The protein ThiS from Saccharospirillaceae, which takes part in thiamine biosynthesis, presents a chemically mixed site. Nonpolar leucine and methionine side chains lie among amides, charged groups and exposed backbone, next to a glycine-rich tail. A binder has to cover the greasy parts while compensating polar groups for the water they lose.

Target sequence: MVTVSFTENLQKHLRCDAVTVKPGTLDEVLAQVFEDYPSLAGYVLDDQGELRKHVMLAIDQQLVQGALPRGQRLDQGSRLHIMQALSGG

Starting nanobody (VHH): QVQLVESGGGLVQAGGSLRLSCAASGFTLPPIGMAWFRRAPGKEREFVAAIDLSLDFPFYTDSVKGRFTISRDHAKNTVSLQMNSLRPEDTAVYYCATEGAGDDSAYWGQGTRVTVSA

Structure prediction before any mutation:
Amino acid sequence: MVTVSFTENLQKHLRCDAVTVKPGTLDEVLAQVFEDYPSLAGYVLDDQGELRKHVMLAIDQQLVQGALPRGQRLDQGSRLHIMQALSGG
Amino acid sequence: QVQLVESGGGLVQAGGSLRLSCAASGFTLPPIGMAWFRRAPGKEREFVAAIDLSLDFPFYTDSVKGRFTISRDHAKNTVSLQMNSLRPEDTAVYYCATEGAGDDSAYWGQGTRVTVSA
Repeated sequence: MVTVSFTENLQKHLRCDAVTVKPGTLDEVLAQVFEDYPSLAGYVLDDQGELRKHVMLAIDQQLVQGALPRGQRLDQGSRLHIMQALSGG
Repeated sequence: QVQLVESGGGLVQAGGSLRLSCAASGFTLPPIGMAWFRRAPGKEREFVAAIDLSLDFPFYTDSVKGRFTISRDHAKNTVSLQMNSLRPEDTAVYYCATEGAGDDSAYWGQGTRVTVSA
């Protein structure tokens, strides 16, 4: 199973909790999360399916940088952490 | 008034280690996460590492994963970046940053310089 967790700000704002989903590609993992929390899709992704600027993802303690790696597989025991991006800078 | 103060920078030979610290004060609510960024000469500021303080969950940019470790000290309200196996390309000014709970304001320190000589 893949663990999907959220920062405290997102949990409060979007009223979501960590979930456990089936292994698969990043697209497949996110689709399972959005089945549990449909309102997350518009907050996390833009109309083109890319991360919105206010959101960051980390896969297994590595920050996703650049284009969303939709085909990257998350195997058994993988972790996906969804975060609100730091503003400013 | 929120303040972030970095310390621990300096000059070190390649292969060496340094430990950076970031002390945070002045928050009305505890910060949710803390991050380290760096700016190398002639380059834009880039993400290095961060920790989600509620989950105690660290994460890293690819070039430092396995060499740098971010950690926190609950007693001192500080976050540290242990930098091992340093390379000349790690030379930069390192900044800590955080976001206050319940708003989208970012807070940045003044930076601490790290120079890694060959």

All structures and binding outcomes here are computer predictions based on a model's assessment of the interface, not measurements. Numbering runs sequentially along each chain rather than by an antibody scheme, and residues belong to the binder unless marked as the target's.

At the start, the binder's CDR2 loop lies against the target's strands, and Tyr60 forms backbone hydrogen bonds with target Gln61 and Leu63. Ile32 in CDR1 meets target Asn9, while Glu99 in CDR3 and several framework residues engage the tail. This is the first working design.

## Variant 1: position 59

The change p.Phe59Leu is predicted to weaken binding. In CDR2, Phe59 rests against target Ala58, Gln61, Leu63 and Met83, a largely nonpolar patch. Leucine is also hydrophobic but probably covers less of it than the broad ring does. The variant has no reliable pose to confirm this.

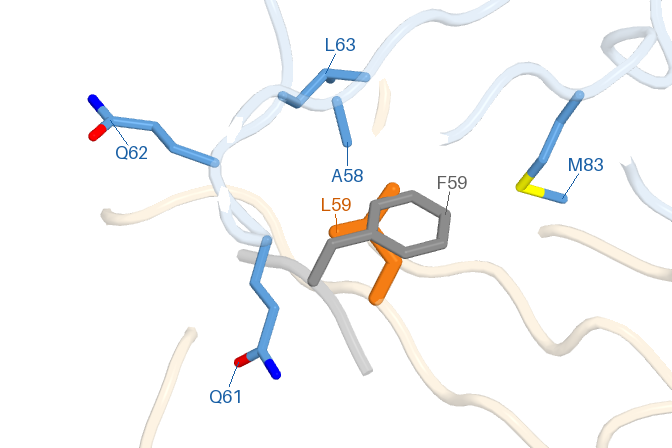
The p.Phe59Leu change near target Ala58, Leu63 and Met83, with the old side chain gray, the new one orange and target residues blue. Here and below, any dashes link polar atoms that lie close in one sampled model; some don't hold up in repeat predictions, and the text doesn't count them.

## Variant 2: position 52

With p.Asp52Asn, the modelled interface deteriorates. Asp52 in CDR2 lies against target His81 and hydrogen-bonds to it. Asparagine has nearly the same shape but no charge, suggesting that the histidine prefers a carboxylate partner, although the new contacts are uncertain.

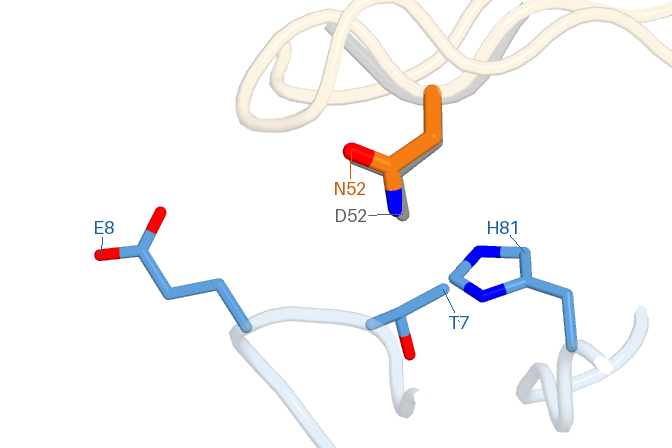
The p.Asp52Asn variant laid onto the earlier pose, beside target Thr7, Glu8 and His81.

## Variant 3: positions 59 and 104

The double variant p.Phe59Val/p.Asp104Thr is predicted to bind more weakly. Asp104 in CDR3 has no lasting target contact, so the loss of the Phe59 ring from its patch is the likelier cause. However, the changes come together, and the complex cannot be modelled with confidence.

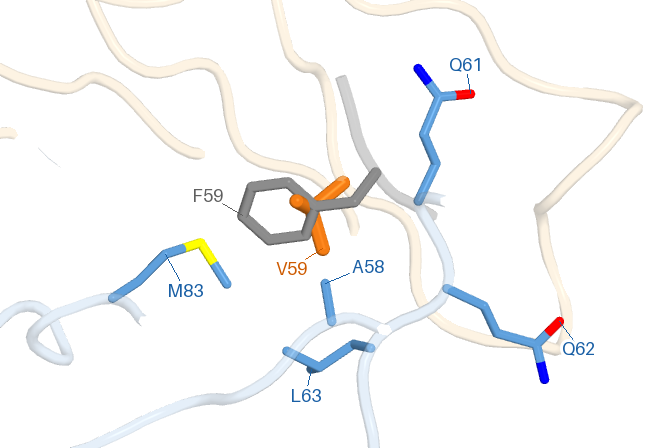
The p.Phe59Val change among target Ala58, Gln61, Leu63 and Met83.

## Variant 4: position 58

The modelled interaction gets weaker with p.Pro58Leu. Pro58 touches target Gln61, and its ring restricts the CDR2 backbone between two contacting phenylalanines. Leucine may loosen that arrangement, though its own placement is unresolved.

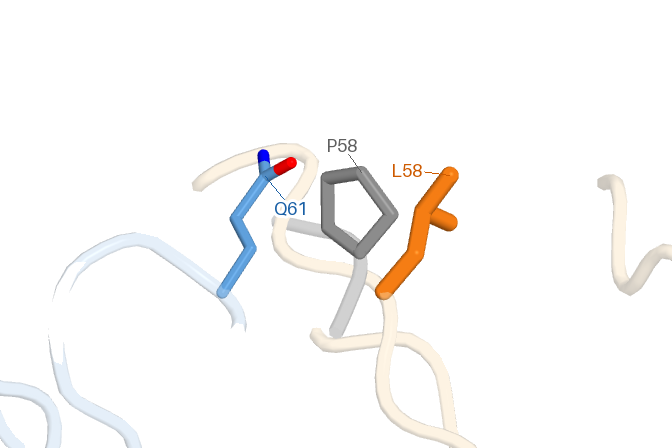
The p.Pro58Leu change next to target Gln61.

## Variant 5: position 105

Predicted binding stays about the same with p.Ser105Ile. Neither side chain at this CDR3 position keeps a steady hold on the target, so the added hydrophobic surface apparently has nothing to cover. The working design keeps serine.

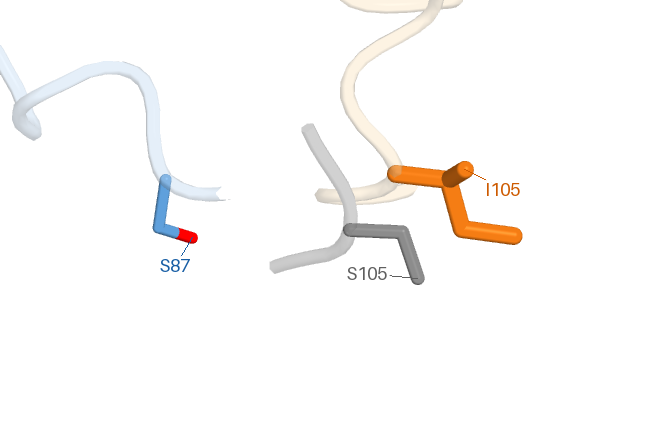
The p.Ser105Ile change, shown with target Ser87.

## Variant 6: position 58

Introducing p.Pro58His is predicted to weaken binding. No dependable pose shows whether histidine retains the contact with target Gln61. Since both a nonpolar and a polar replacement fall short, proline's compact shape or backbone constraint is probably what matters.

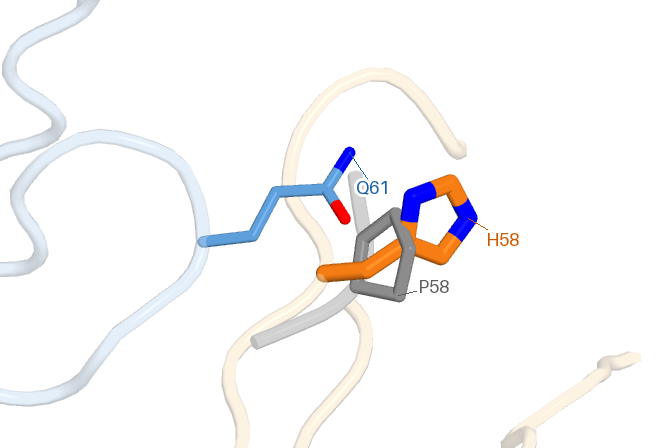
The p.Pro58His variant superimposed on the earlier pose, near target Gln61.

## Variant 7: position 55

The modelled interface deteriorates with p.Leu55Phe. Leu55 in CDR2 only grazes target Ser5, Phe6 and His81. A larger, rigid ring might crowd this edge, but such light contacts, and no trustworthy pose for the variant, leave the cause unclear.

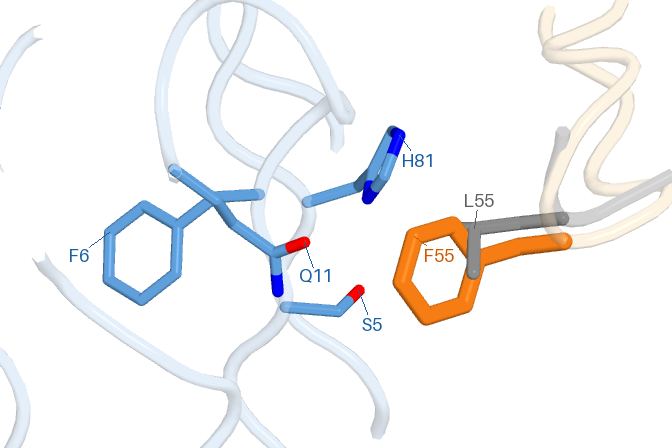
The p.Leu55Phe change near target Ser5, Phe6, Gln11 and His81.

## Variant 8: position 54

The change p.Ser54Asn is predicted to strengthen binding. Ser54 in CDR2 scarcely reaches target Glu8, whereas Asn54 hydrogen-bonds to it, plausibly because the longer side chain brings a donor within range. Elsewhere, Lys65 trades a hydrogen bond to the backbone of target Asp60 for contact with target Gln61. Asn54 joins the working design.

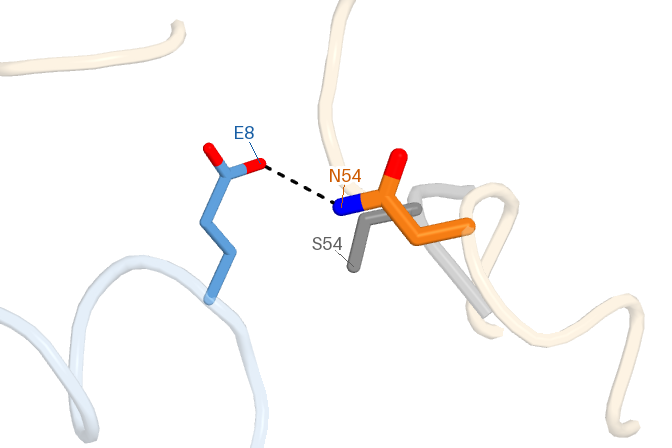
The p.Ser54Asn change beside target Glu8.

## Variant 9: position 99

With p.Glu99Asn, the modelled interaction gets much weaker. In the working design, Glu99 hydrogen-bonds to target Asn9 and leans on target Leu86. Asparagine is shorter and neutral, so lost reach or lost charge could be responsible. Its contacts cannot be assigned reliably.

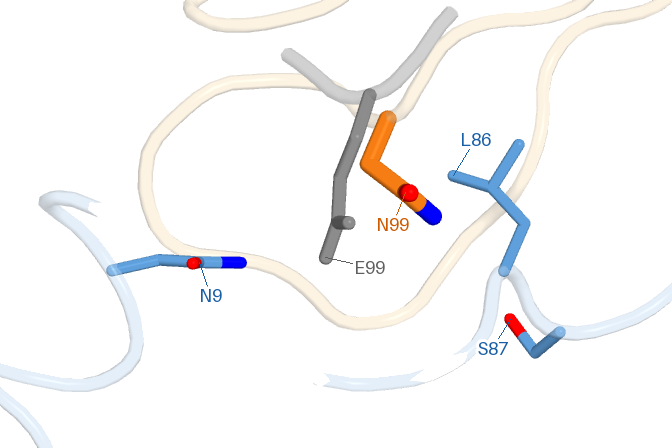
The p.Glu99Asn variant laid onto the earlier pose, with target Asn9, Leu86 and Ser87.

## Variant 10: position 99

The p.Glu99Gln variant is predicted to bind far more weakly. Glutamine has the length to reach target Asn9 and Leu86, yet no convincing pose emerges. Together, the two amide replacements point to the carboxylate itself, perhaps as a stronger hydrogen-bond acceptor or a support for the shape of CDR3. Glu99 stays.

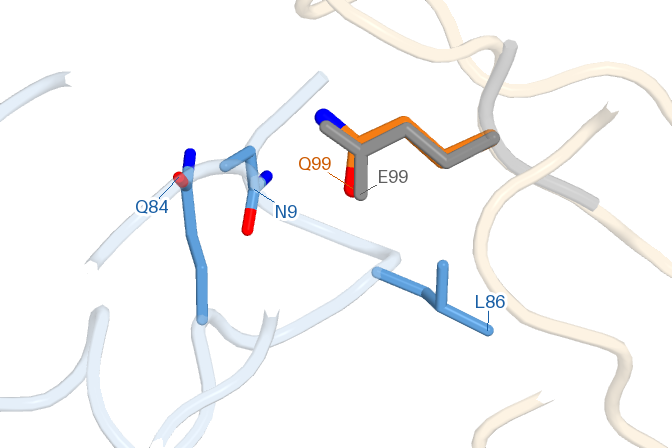
The p.Glu99Gln change near target Asn9, Gln84 and Leu86.

## Variant 11: position 57

The modelled interaction is essentially as strong with p.Phe57Leu. In CDR2, Phe57 contacts target Asp60, Gln61, Arg79 and His81, and leucine keeps only the arginine and histidine. Lys65 regains its bond to the backbone of target Asp60 but leaves target Gln61, while Asp62 loses a backbone hydrogen bond to target Gln65. The ring appears dispensable, but the change is not carried forward.

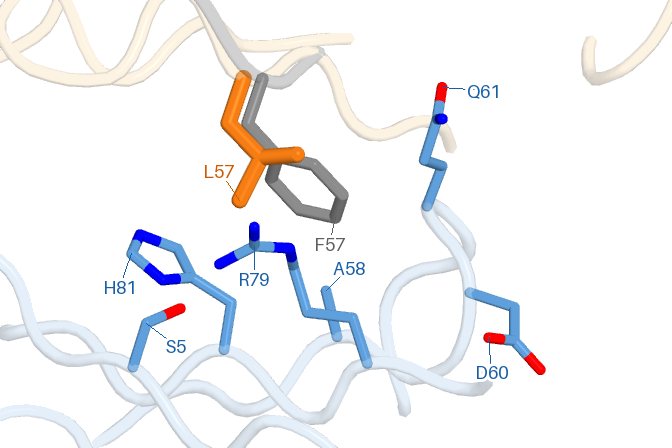
The p.Phe57Leu change among target Asp60, Gln61, Arg79 and His81.

## Variant 12: positions 33 and 57

The modelled interface improves with p.Gly33Leu/p.Phe57Ile. Gly33 in CDR1 has no stable contact, whereas Leu33 settles against target Leu86, a natural hydrophobic pairing. Ile57 keeps target Arg79 and His81 but gives up target Asp60 and Gln61. Its resemblance to the neutral Leu57 variant hints that Leu33 helps, though neither change is tested alone. Both enter the working design.

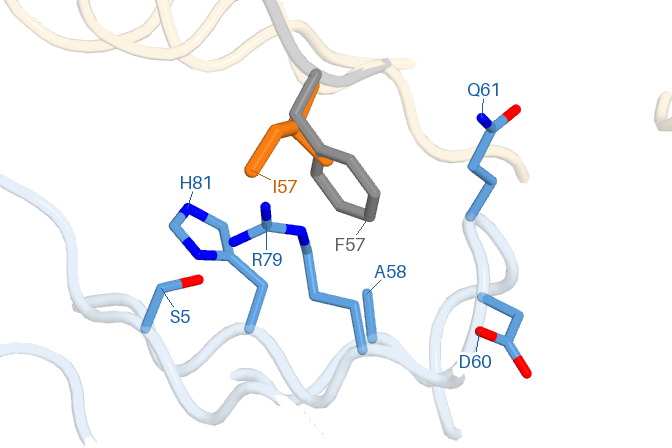
The p.Phe57Ile change with target Asp60, Gln61, Arg79 and His81.

## Variant 13: position 33

The change p.Leu33Ala is predicted to weaken binding. Alanine loses the contact with target Leu86 and merely brushes target Met83. Phe47 gains a contact with target Met56, evidently too little to compensate. This single change supports a need for nonpolar reach here, and Leu33 remains.

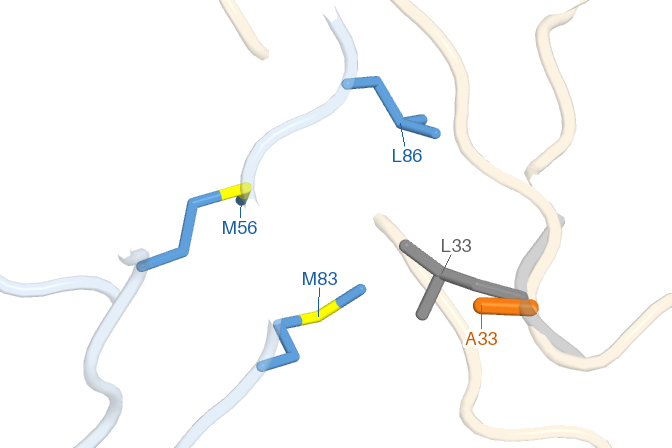
The p.Leu33Ala change near target Met56, Met83 and Leu86.

## Variant 14: position 100

With p.Gly100Ala, the nanobody is predicted to bind much more tightly. Gly100 has no persistent target contact. In the variant, the backbones of Ala100, Gly102 and Asp103 all hydrogen-bond to target Asn9, and Ala106 meets target Leu86. Alanine allows fewer backbone conformations than glycine, so the methyl group probably acts indirectly, favoring a CDR3 shape that fits the asparagine. The working design takes on Ala100.

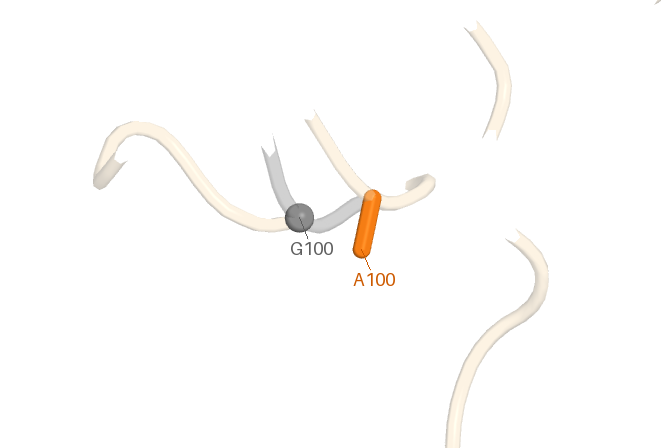
The p.Gly100Ala change, with no target residue close enough to be drawn.

## Variant 15: position 106

The modelled interaction gets weaker with p.Ala106Glu. Glutamate keeps the contact with target Leu86 and adds hydrogen bonds to target Ser87, including its backbone. However, Ala100, Gly102 and Asp103 lose their backbone bonds to target Asn9. The new attachment seems to draw CDR3 out of a more valuable arrangement, and Ala106 is retained.

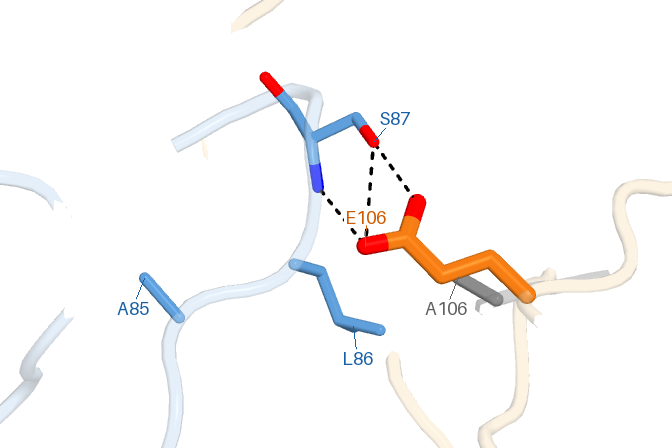
The p.Ala106Glu change beside target Ala85, Leu86 and Ser87.

## Variant 16: positions 32 and 106

Together, p.Ile32His/p.Ala106Asn are predicted to weaken binding. His32 preserves isoleucine's contacts with target Glu8 and Asn9, reaches target Thr7 and hydrogen-bonds to target Asn9. Asn106 stays on target Leu86 and adds a bond to the backbone of target Ser87. Meanwhile, Glu99 loses its hydrogen bond to target Asn9, which may outweigh these gains. Neither change can be blamed individually, and neither is kept.

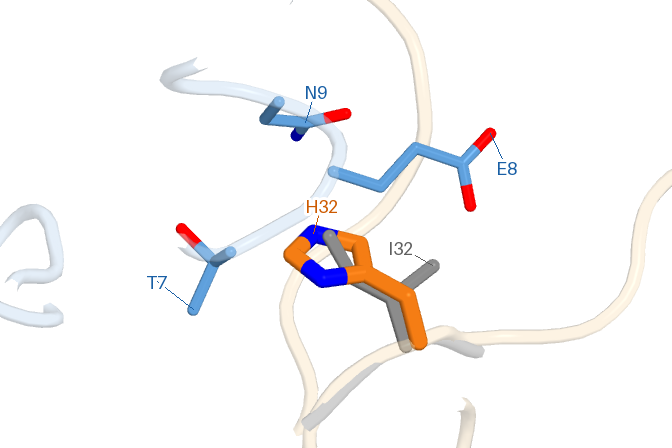
The p.Ile32His change near target Thr7, Glu8 and Asn9.

## Variant 17: position 102

With p.Gly102Tyr, the modelled interface deteriorates. Tyrosine finds no steady partner, and the backbone bonds from positions 100, 102 and 103 to target Asn9 disappear. Ile32 also leaves target Glu8, although Glu99 gains contact with target Leu86. Glycine may permit a turn that a bulky residue cannot make.

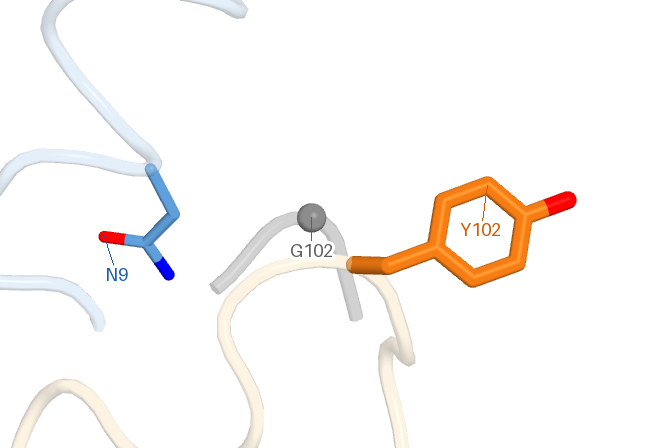
The p.Gly102Tyr change, shown with target Asn9.

## The final design and what the target favors

The best design overall is variant 14, which carries p.Gly33Leu/p.Ser54Asn/p.Phe57Ile/p.Gly100Ala and is predicted to bind far more tightly than the start. Its interface is modelled with confidence.

Final sequence: QVQLVESGGGLVQAGGSLRLSCAASGFTLPPILMAWFRRAPGKEREFVAAIDLNLDIPFYTDSVKGRFTISRDHAKNTVSLQMNSLRPEDTAVYYCATEAAGDDSAYWGQGTRVTVSA

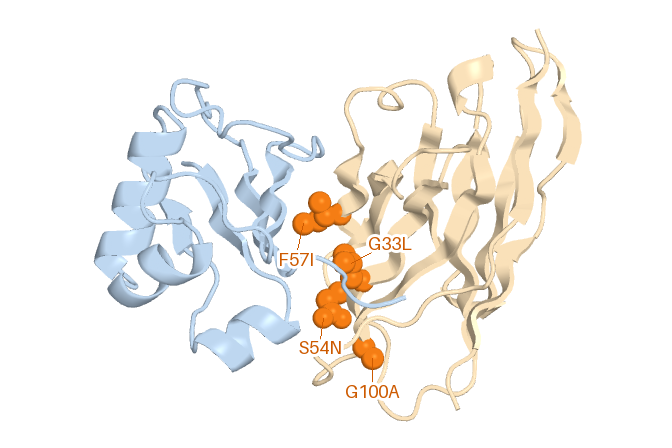
The whole final complex, with the target pale blue, the binder pale orange and side chains that differ from the start as orange spheres.

Around target Asn9, the predictions favor a carboxylate at binder position 99 and a CDR3 that offers its backbone for hydrogen bonding, with alanine at 100, glycine at 102 and alanine at 106. Nearby, Ile32 supplies packing, and the amide of Asn54 suits target Glu8.

Along the target's strands, they favor aromatic Phe59 on the nonpolar patch, acidic Asp52 at target His81, and proline at 58. An aliphatic side chain suffices at 57. The backbone pairing of Tyr60 persists, though that position is never varied. At the tail, target Leu86 is best served by a sizeable hydrophobic residue at 33, alongside the untested framework residues Phe37 and Trp108.

The predictions argue against neutral amides at 52 or 99, smaller side chains at 33 or 59, replacement of Pro58, and aromatic bulk at 55 or 102. They also disfavor gaining polar contacts at the expense of the existing hydrogen bonds to target Asn9.